Mutations in a nanobody designed against a DUF6970 domain-containing protein

The target was a DUF6970 domain-containing protein from Bacteroidota, and the sequence used may be one domain of it.

Target sequence: MKYILLMSAGLMIFAACNKSGKITGGSACIKGKVTDFRSGTEICSSGATVKQYTFQSQNVYVFDQGTCGADFARPVLHENCDTLGFLGGIAGNGAINGQHFYDNATYVSTIWSN

Starting nanobody (VHH) sequence: DVQLVESGGGLVNPGGSLRLSCAASGRFFEWMTVGWFRQAPGKEREFVVAIDPDGRTHDAVSLEGRFTISRDNAKNTVYLQINSLRPEDTAVYYCASSGIASFLLVPDPSSYAYWGQGTLVTVSS

The site included the target's helical residues K33, D36 and F37, strand residues F63, A73, P75, L77 and F86, and loops around E42, F72 and I90. Residues were numbered sequentially along each chain, without an antibody numbering scheme. All structures and binding effects were model predictions, and experiments might show something different.

In the starting binder's CDR1, R27 and E30 formed salt bridges with target D36 and K33, F28 lay against target D36 and F37, and W31 covered target F37, F63, P75, L77 and F86. In CDR2, P53 rested on target F86, while CDR3 reached from target E42 to I90. Each round mutated the current lead, the best design up to that point, and was compared with it.

Round 1 introduced F103R in CDR3, which was computed to be unfavorable. The phenylalanine had packed against target A73 and F86, whereas the arginine only grazed target A73 and G88. A flexible, charged side chain was probably a poor substitute for a ring on this nonpolar surface, and the starting design remained the lead.

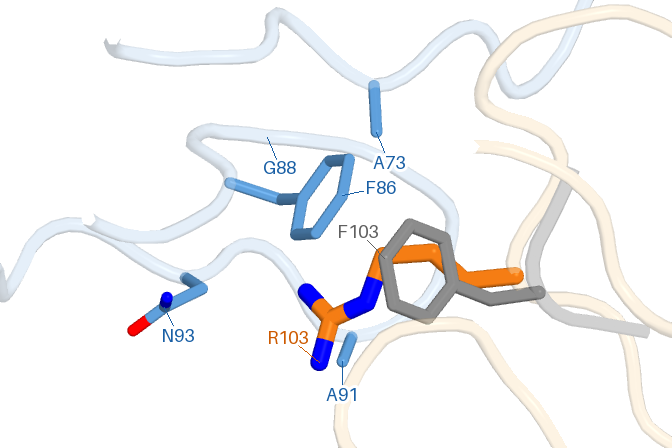
F103R near target A73, F86 and G88, with the old side chain in gray, the new one in orange and target residues in blue. The close-ups each come from a single predicted structure, whose polar contacts are dashed; the description keeps to bonds found in a majority of the models.

Round 2 combined R27N, E30R and W31F in CDR1, and the variant was predicted to bind far worse. It had no reliable pose, so its contacts could not be read. The mutations removed the charge paired with target D36, reversed the one paired with target K33 and shrank the ring covering the hydrophobic patch. Any of these could have contributed.

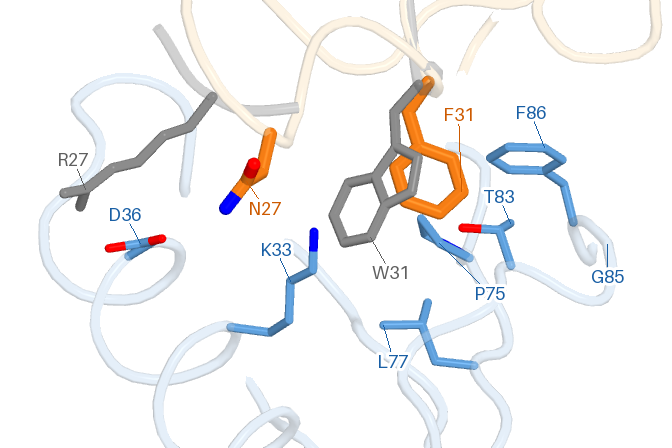
W31F and R27N near target D36, P75, L77 and F86, with the variant laid onto the earlier design's pose.

In round 3, R27K was computed to be favorable. Lysine, like arginine, lay against target D36 and formed a salt bridge with it, so the contacts did not explain the gain. This variant became the current lead.

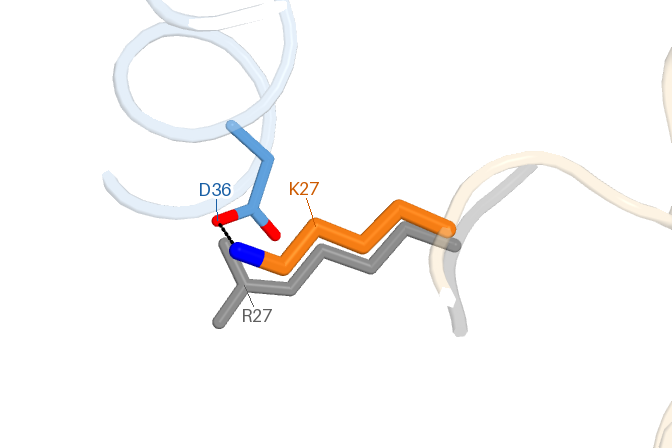
R27K beside target D36.

The round 4 variant, with W31I, A101P and F103I, was predicted to bind much worse and could not be placed with confidence. Isoleucines replaced the aromatic rings that had met target F86 and its neighbors. Binder A101 had shared a backbone hydrogen bond with target A73, and proline, which lacks an amide hydrogen and restricts the backbone, may have disrupted it. The lead was unchanged.

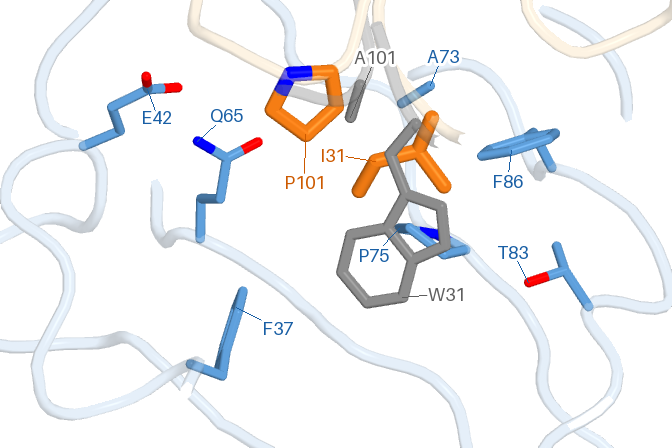
W31I and A101P near target F37, A73, P75 and F86, with the variant laid onto the earlier design's pose.

Round 5 brought together D54N and H58Q in CDR2 and G99W in CDR3, and the result was predicted to bind better. Binder G99 had hardly reached target E42, but W99 packed against target F37, E42, Q65 and F72 and made a backbone hydrogen bond to E42. Where D54 had only brushed target F86, N54 packed on it and hydrogen-bonded to its backbone. Binder Q58 met target I90, whereas the histidine had had no stable partner.

The pose also shifted. Binder D52 gained packing and a hydrogen bond to the backbone at target I90, P53 reached target A73, and D1 no longer sat near the like charge of target E42. Binder I100 gave up its F37 packing and E42 hydrogen bond, roles now filled by W99. No single mutation could be credited, and all three were carried forward.

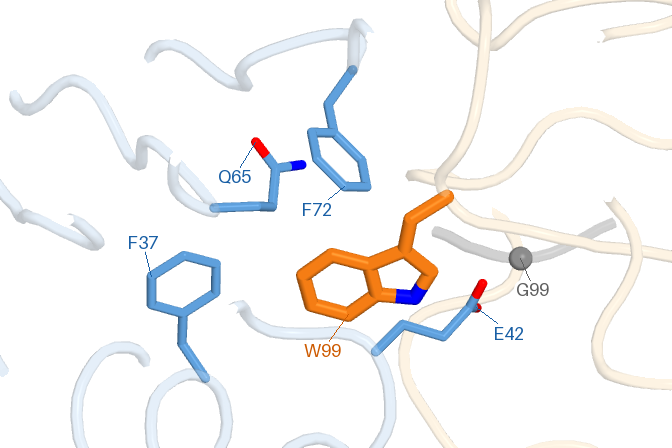
G99W among target F37, E42, Q65 and F72.

In round 6, the combination of F28Y, N54L and Y114N was computed to be strongly unfavorable. Binder Y28 gained a hydrogen bond to target D36 but left F37. Leucine at 54 packed on target F86 and N93 but had no polar group for the F86 backbone. The shorter N114 lost the tyrosine's hydrogen bond to target T41, and binder S98 lost its bond to target E42. These losses apparently outweighed the new contacts.

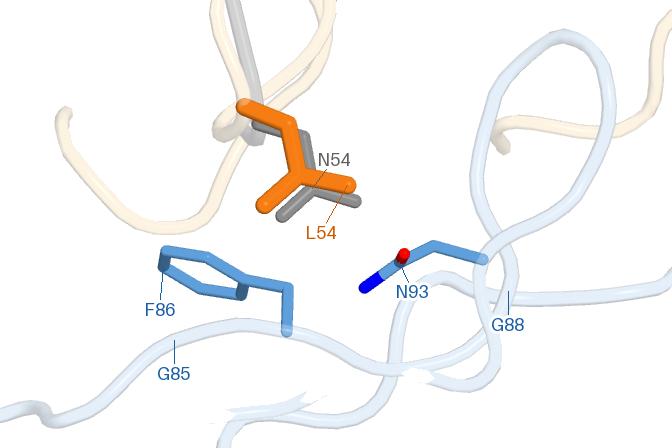
N54L near target F86, G88 and N93.

P53M, tested alone in round 7, was predicted to bind far worse. Methionine still packed against target A73 and F86, but the neighboring binder N54 lost its hydrogen bond to the F86 backbone. The rigid proline may have been holding CDR2 in the shape that this bond required.

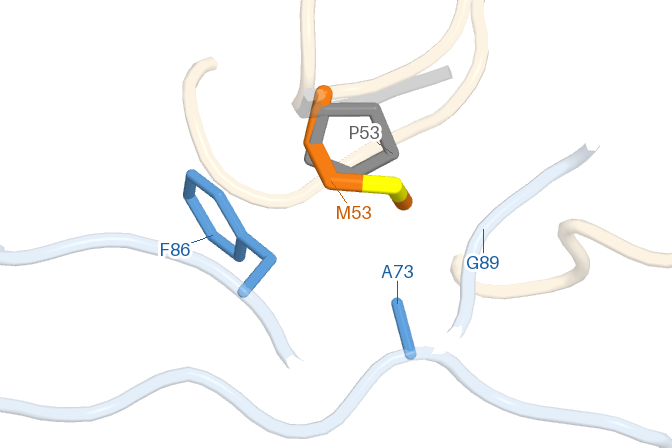
P53M near target A73, F86 and G89.

Round 8 made F28L, D52G and V106D, together computed to be highly unfavorable. No dependable pose emerged. In the lead, binder F28 had covered target D36 and F37, D52 had hydrogen-bonded to the backbone of target I90, and V106 had packed on I90. Removing the D52 side chain and putting a charge where valine had met a hydrophobic residue were both plausible costs.

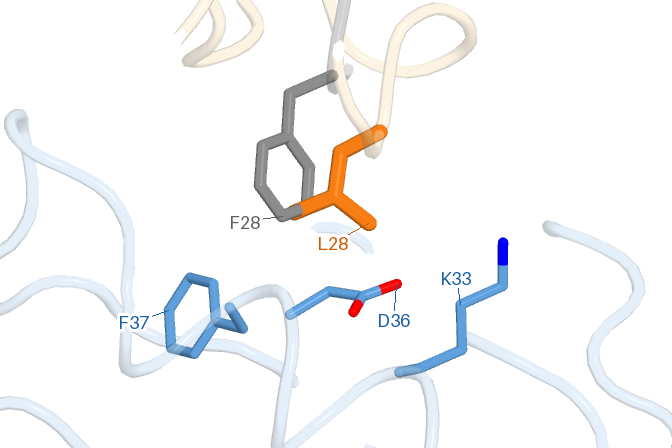
F28L near target K33, D36 and F37.

For N54V in round 9, the prediction was much worse binding. Valine kept the packing on target F86 but could not hydrogen-bond to its backbone, and binder Q58 and V106 both came away from target I90. Nonpolar contact at this position did not appear to replace what the amide had provided.

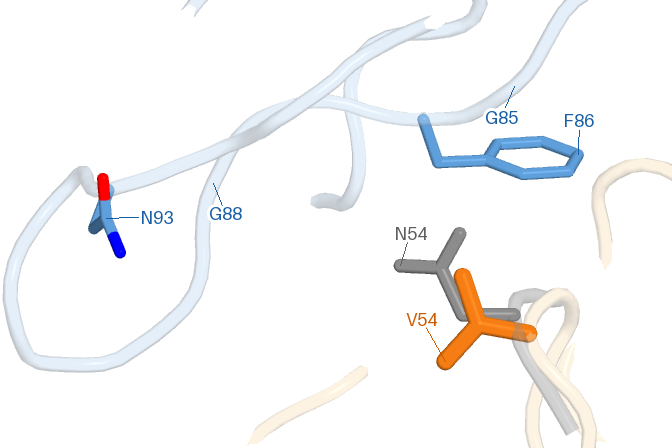
N54V near target F86, G88 and N93.

Round 10 combined P53K, T57K and I100Q, which were predicted to bind far worse as a set. The pose was too uncertain to interpret. Binder P53 had packed on target A73 and F86, T57 had lightly touched target I90, and I100 had rested on target A70 and F72. Charged or polar side chains probably suited these nonpolar partners poorly.

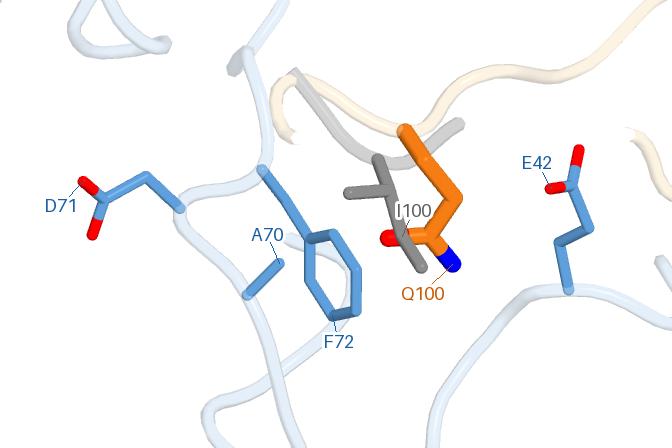
I100Q near target A70, D71 and F72.

R56S, W99S and A101S followed in round 11 and were computed to be very unfavorable. Serine at 99 retained only a faint contact with target E42, leaving the pocket the tryptophan had filled, and S56 lost the arginine's packing on target A91. The pose shifted, and binder residue 101 traded its backbone hydrogen bonds with target D71 and I90 for contacts at E42 and I43. Binder I100 and L105 left target A70, and S98 lost its bond to E42, suggesting that CDR3 had lost its anchoring.

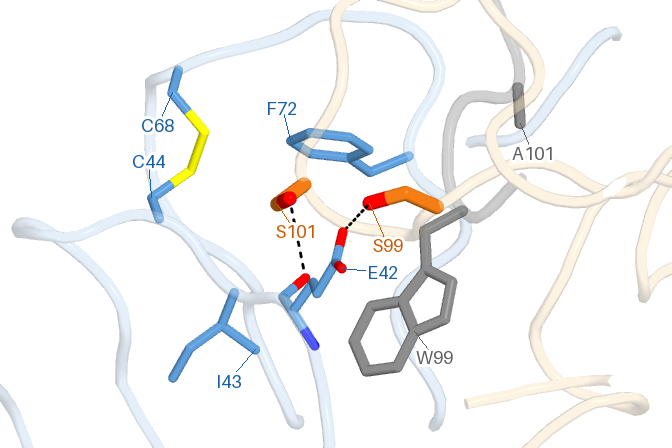
A101S and W99S near target E42, I43 and F72, with the old binder laid onto the new pose.

In round 12, the single mutation K27Q was predicted to bind far worse. Glutamine still lay against target D36 but, being neutral, formed no salt bridge. Since both arginine and lysine had made that pairing, positive charge appeared to be the important property here.

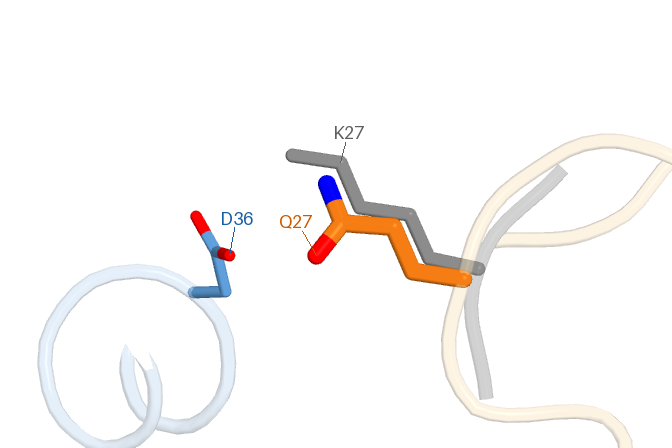
K27Q beside target D36.

Round 13 tested N54G, and it was computed to be unfavorable. Glycine scarcely touched target F86, giving up both the packing and the hydrogen bond to its backbone. The penalty was smaller than for valine, perhaps because an absent side chain was easier to accommodate than a branched, nonpolar one.

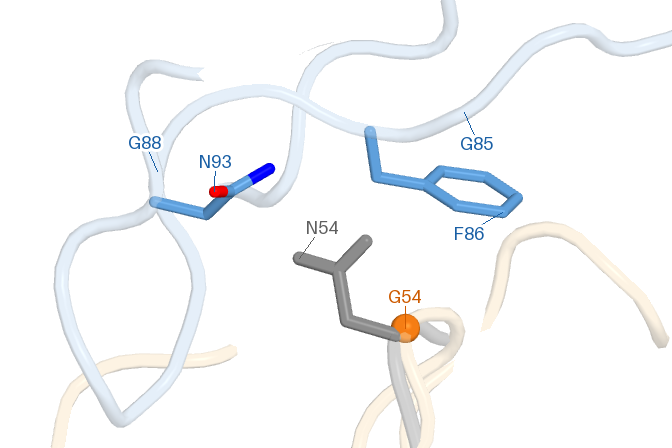
N54G near target F86, G88 and N93.

With F28L, S98A and W99F, the round 14 variant was predicted to bind much worse. Binder L28 kept the contacts with target D36 and F37, but A98 lacked the hydroxyl that had bonded to target E42. The smaller ring of F99 held target E42, Q65 and F72 without reaching F37. Binder R56 and I100 also lost their packing on target A91 and A70, respectively, so the cost may have been spread over several positions.

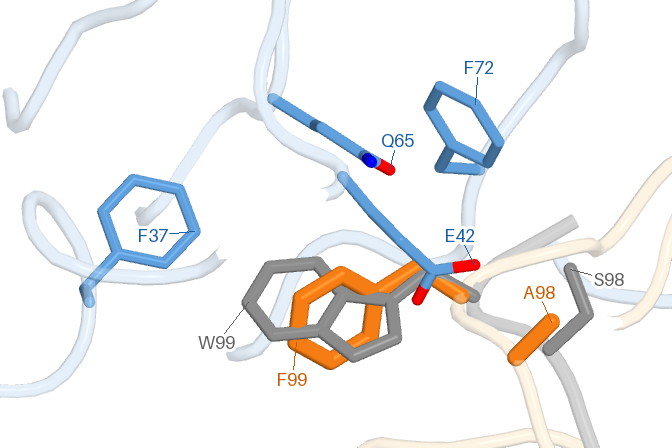
W99F and S98A near target F37, E42, Q65 and F72.

Round 15 combined F28L, N54H and S98T, a set computed to be strongly unfavorable. The contacts explained little of this. Binder L28 still met target D36 and F37, T98 still bonded to target E42, and H54 kept the bond to the target F86 backbone while adding one to N93. Only the packing of binder V106 on target I90 was lost. Preserving the same partners was evidently no guarantee of an equally good fit.

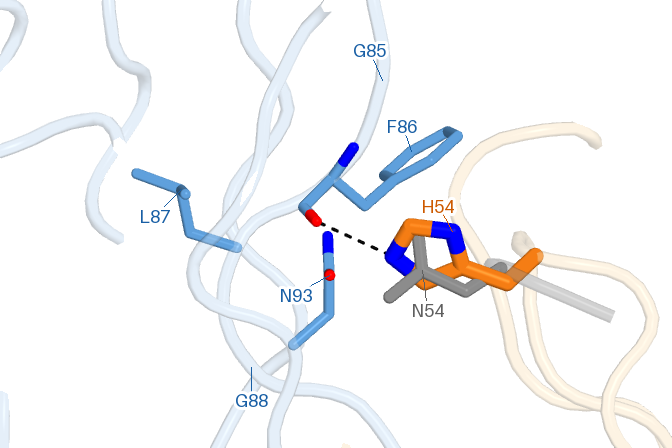
N54H near target F86, G88 and N93.

In round 16, P53Y was predicted to bind far worse. Tyrosine packed on target A73 and F86 as proline had, and binder S102 gained a contact with target I90. However, binder D52 lost its packing and hydrogen bond at I90, and N54 lost its bond to the F86 backbone. As with methionine, a larger residue in place of proline seemed to unsettle the surrounding loop.

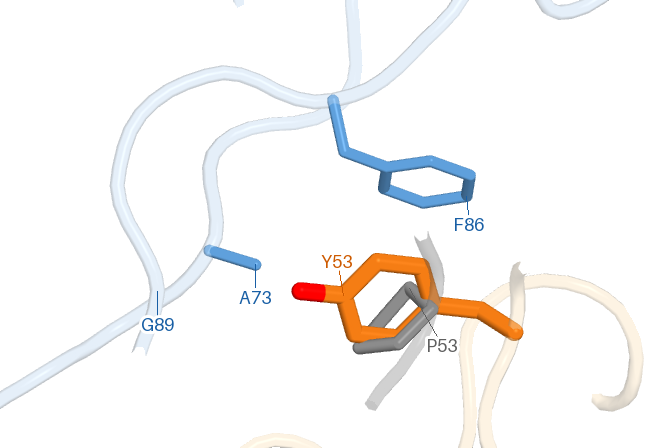
P53Y near target A73, F86 and G89.

Round 17 paired R56W with F103R, and the pair was computed to be favorable. Binder W56 packed on target A91 as the arginine had, possibly offering a broader nonpolar face, while Q58 lost its contact with target I90. Binder residue 103 only skimmed target I90 before and after. Unlike in round 1, the phenylalanine had little packing to lose, which may be why arginine was now tolerated. The contacts did not establish the source of the gain, and both mutations entered the current lead.

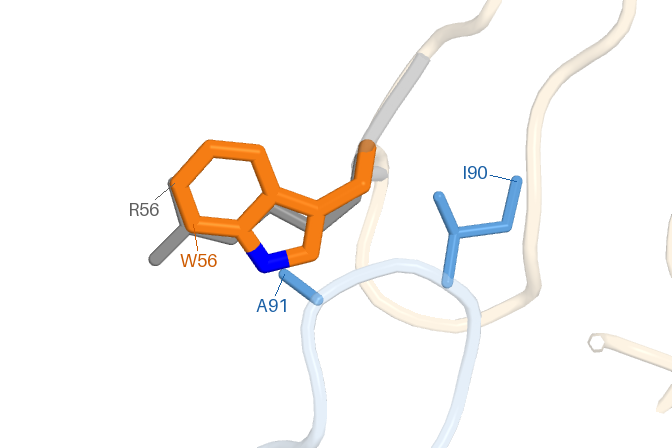
R56W near target I90 and A91.

W99D and A101L, made in round 18, were predicted to bind much worse. Aspartate at 99 hydrogen-bonded to target T41 but gave up most of the tryptophan's packing and put a negative charge beside target E42. In a shifted pose, binder L101 packed on target F37, Q65 and P75 and lacked the alanine's backbone bonds with D71 and I90. Binder S102 gained a bond to target E42 as S98 lost one, and F28 and P53 left target F37 and A73, respectively. Charge repulsion and the displaced CDR3 were both likely contributors.

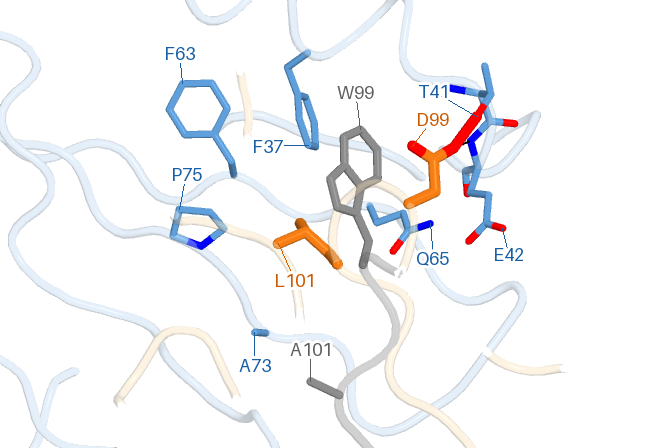
W99D and A101L near target F37, T41, E42 and Q65, with the old binder laid onto the new pose.

Round 19 introduced S98H, S102H and Y114H, which were computed to be highly unfavorable. Binder H98 lost the serine's hydrogen bond to target E42, H102 stayed against target D71, and H114 bonded to E42 in place of T41. The backbone bond from binder W99 to E42 also disappeared, as did the bond from binder E30 to target T83. The histidines may have disturbed a close-fitting polar arrangement around E42.

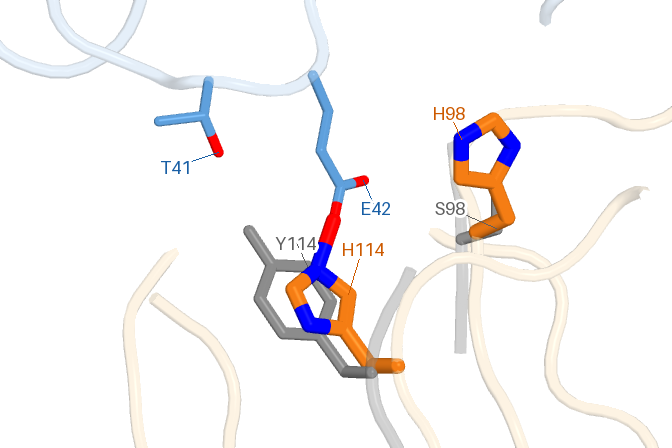
Y114H and S98H near target T41 and E42.

The best design overall was the round 17 variant, carrying R27K, D54N, R56W, H58Q, G99W and F103R. It was predicted to bind far better than the starting nanobody, with a confidently modelled interface.

Final sequence: DVQLVESGGGLVNPGGSLRLSCAASGKFFEWMTVGWFRQAPGKEREFVVAIDPNGWTQDAVSLEGRFTISRDNAKNTVYLQINSLRPEDTAVYYCASSWIASRLLVPDPSSYAYWGQGTLVTVSS

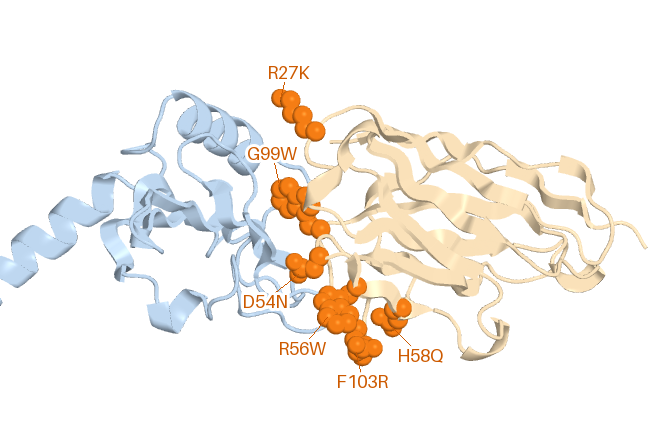
The whole final complex, with the target in pale blue, the binder in pale orange and side chains that differ from the start as orange spheres.

For this target, the predictions favored a positive charge at binder position 27 opposite target D36, with lysine preferred. In CDR2, they favored proline at 53 against target A73 and F86, and asparagine at 54 bonding to the target backbone at F86 and G88. Single mutations supported these choices most directly.

The remaining preferences were inferred from combined mutations. The favored designs placed aromatic residues on the hydrophobic surface around target F37, with binder F28 beside it, W31 extending to target F63, P75, L77 and F86, and W99 extending to target I43, Q65 and F72. They kept small side chains at binder S98, which bonded to target E42, and A101, whose backbone paired with target D71 and I90. Binder D52 and V106 held target I90, W56 covered target A91, and Y114 bonded to target T41.

The predictions weighed against neutralizing position 27, replacing P53 with a larger residue, and putting glycine or an aliphatic side chain at 54. With less certainty, they also disfavored shrinking either W31 or W99, placing an acid beside target E42, and enlarging residues 98 or 101.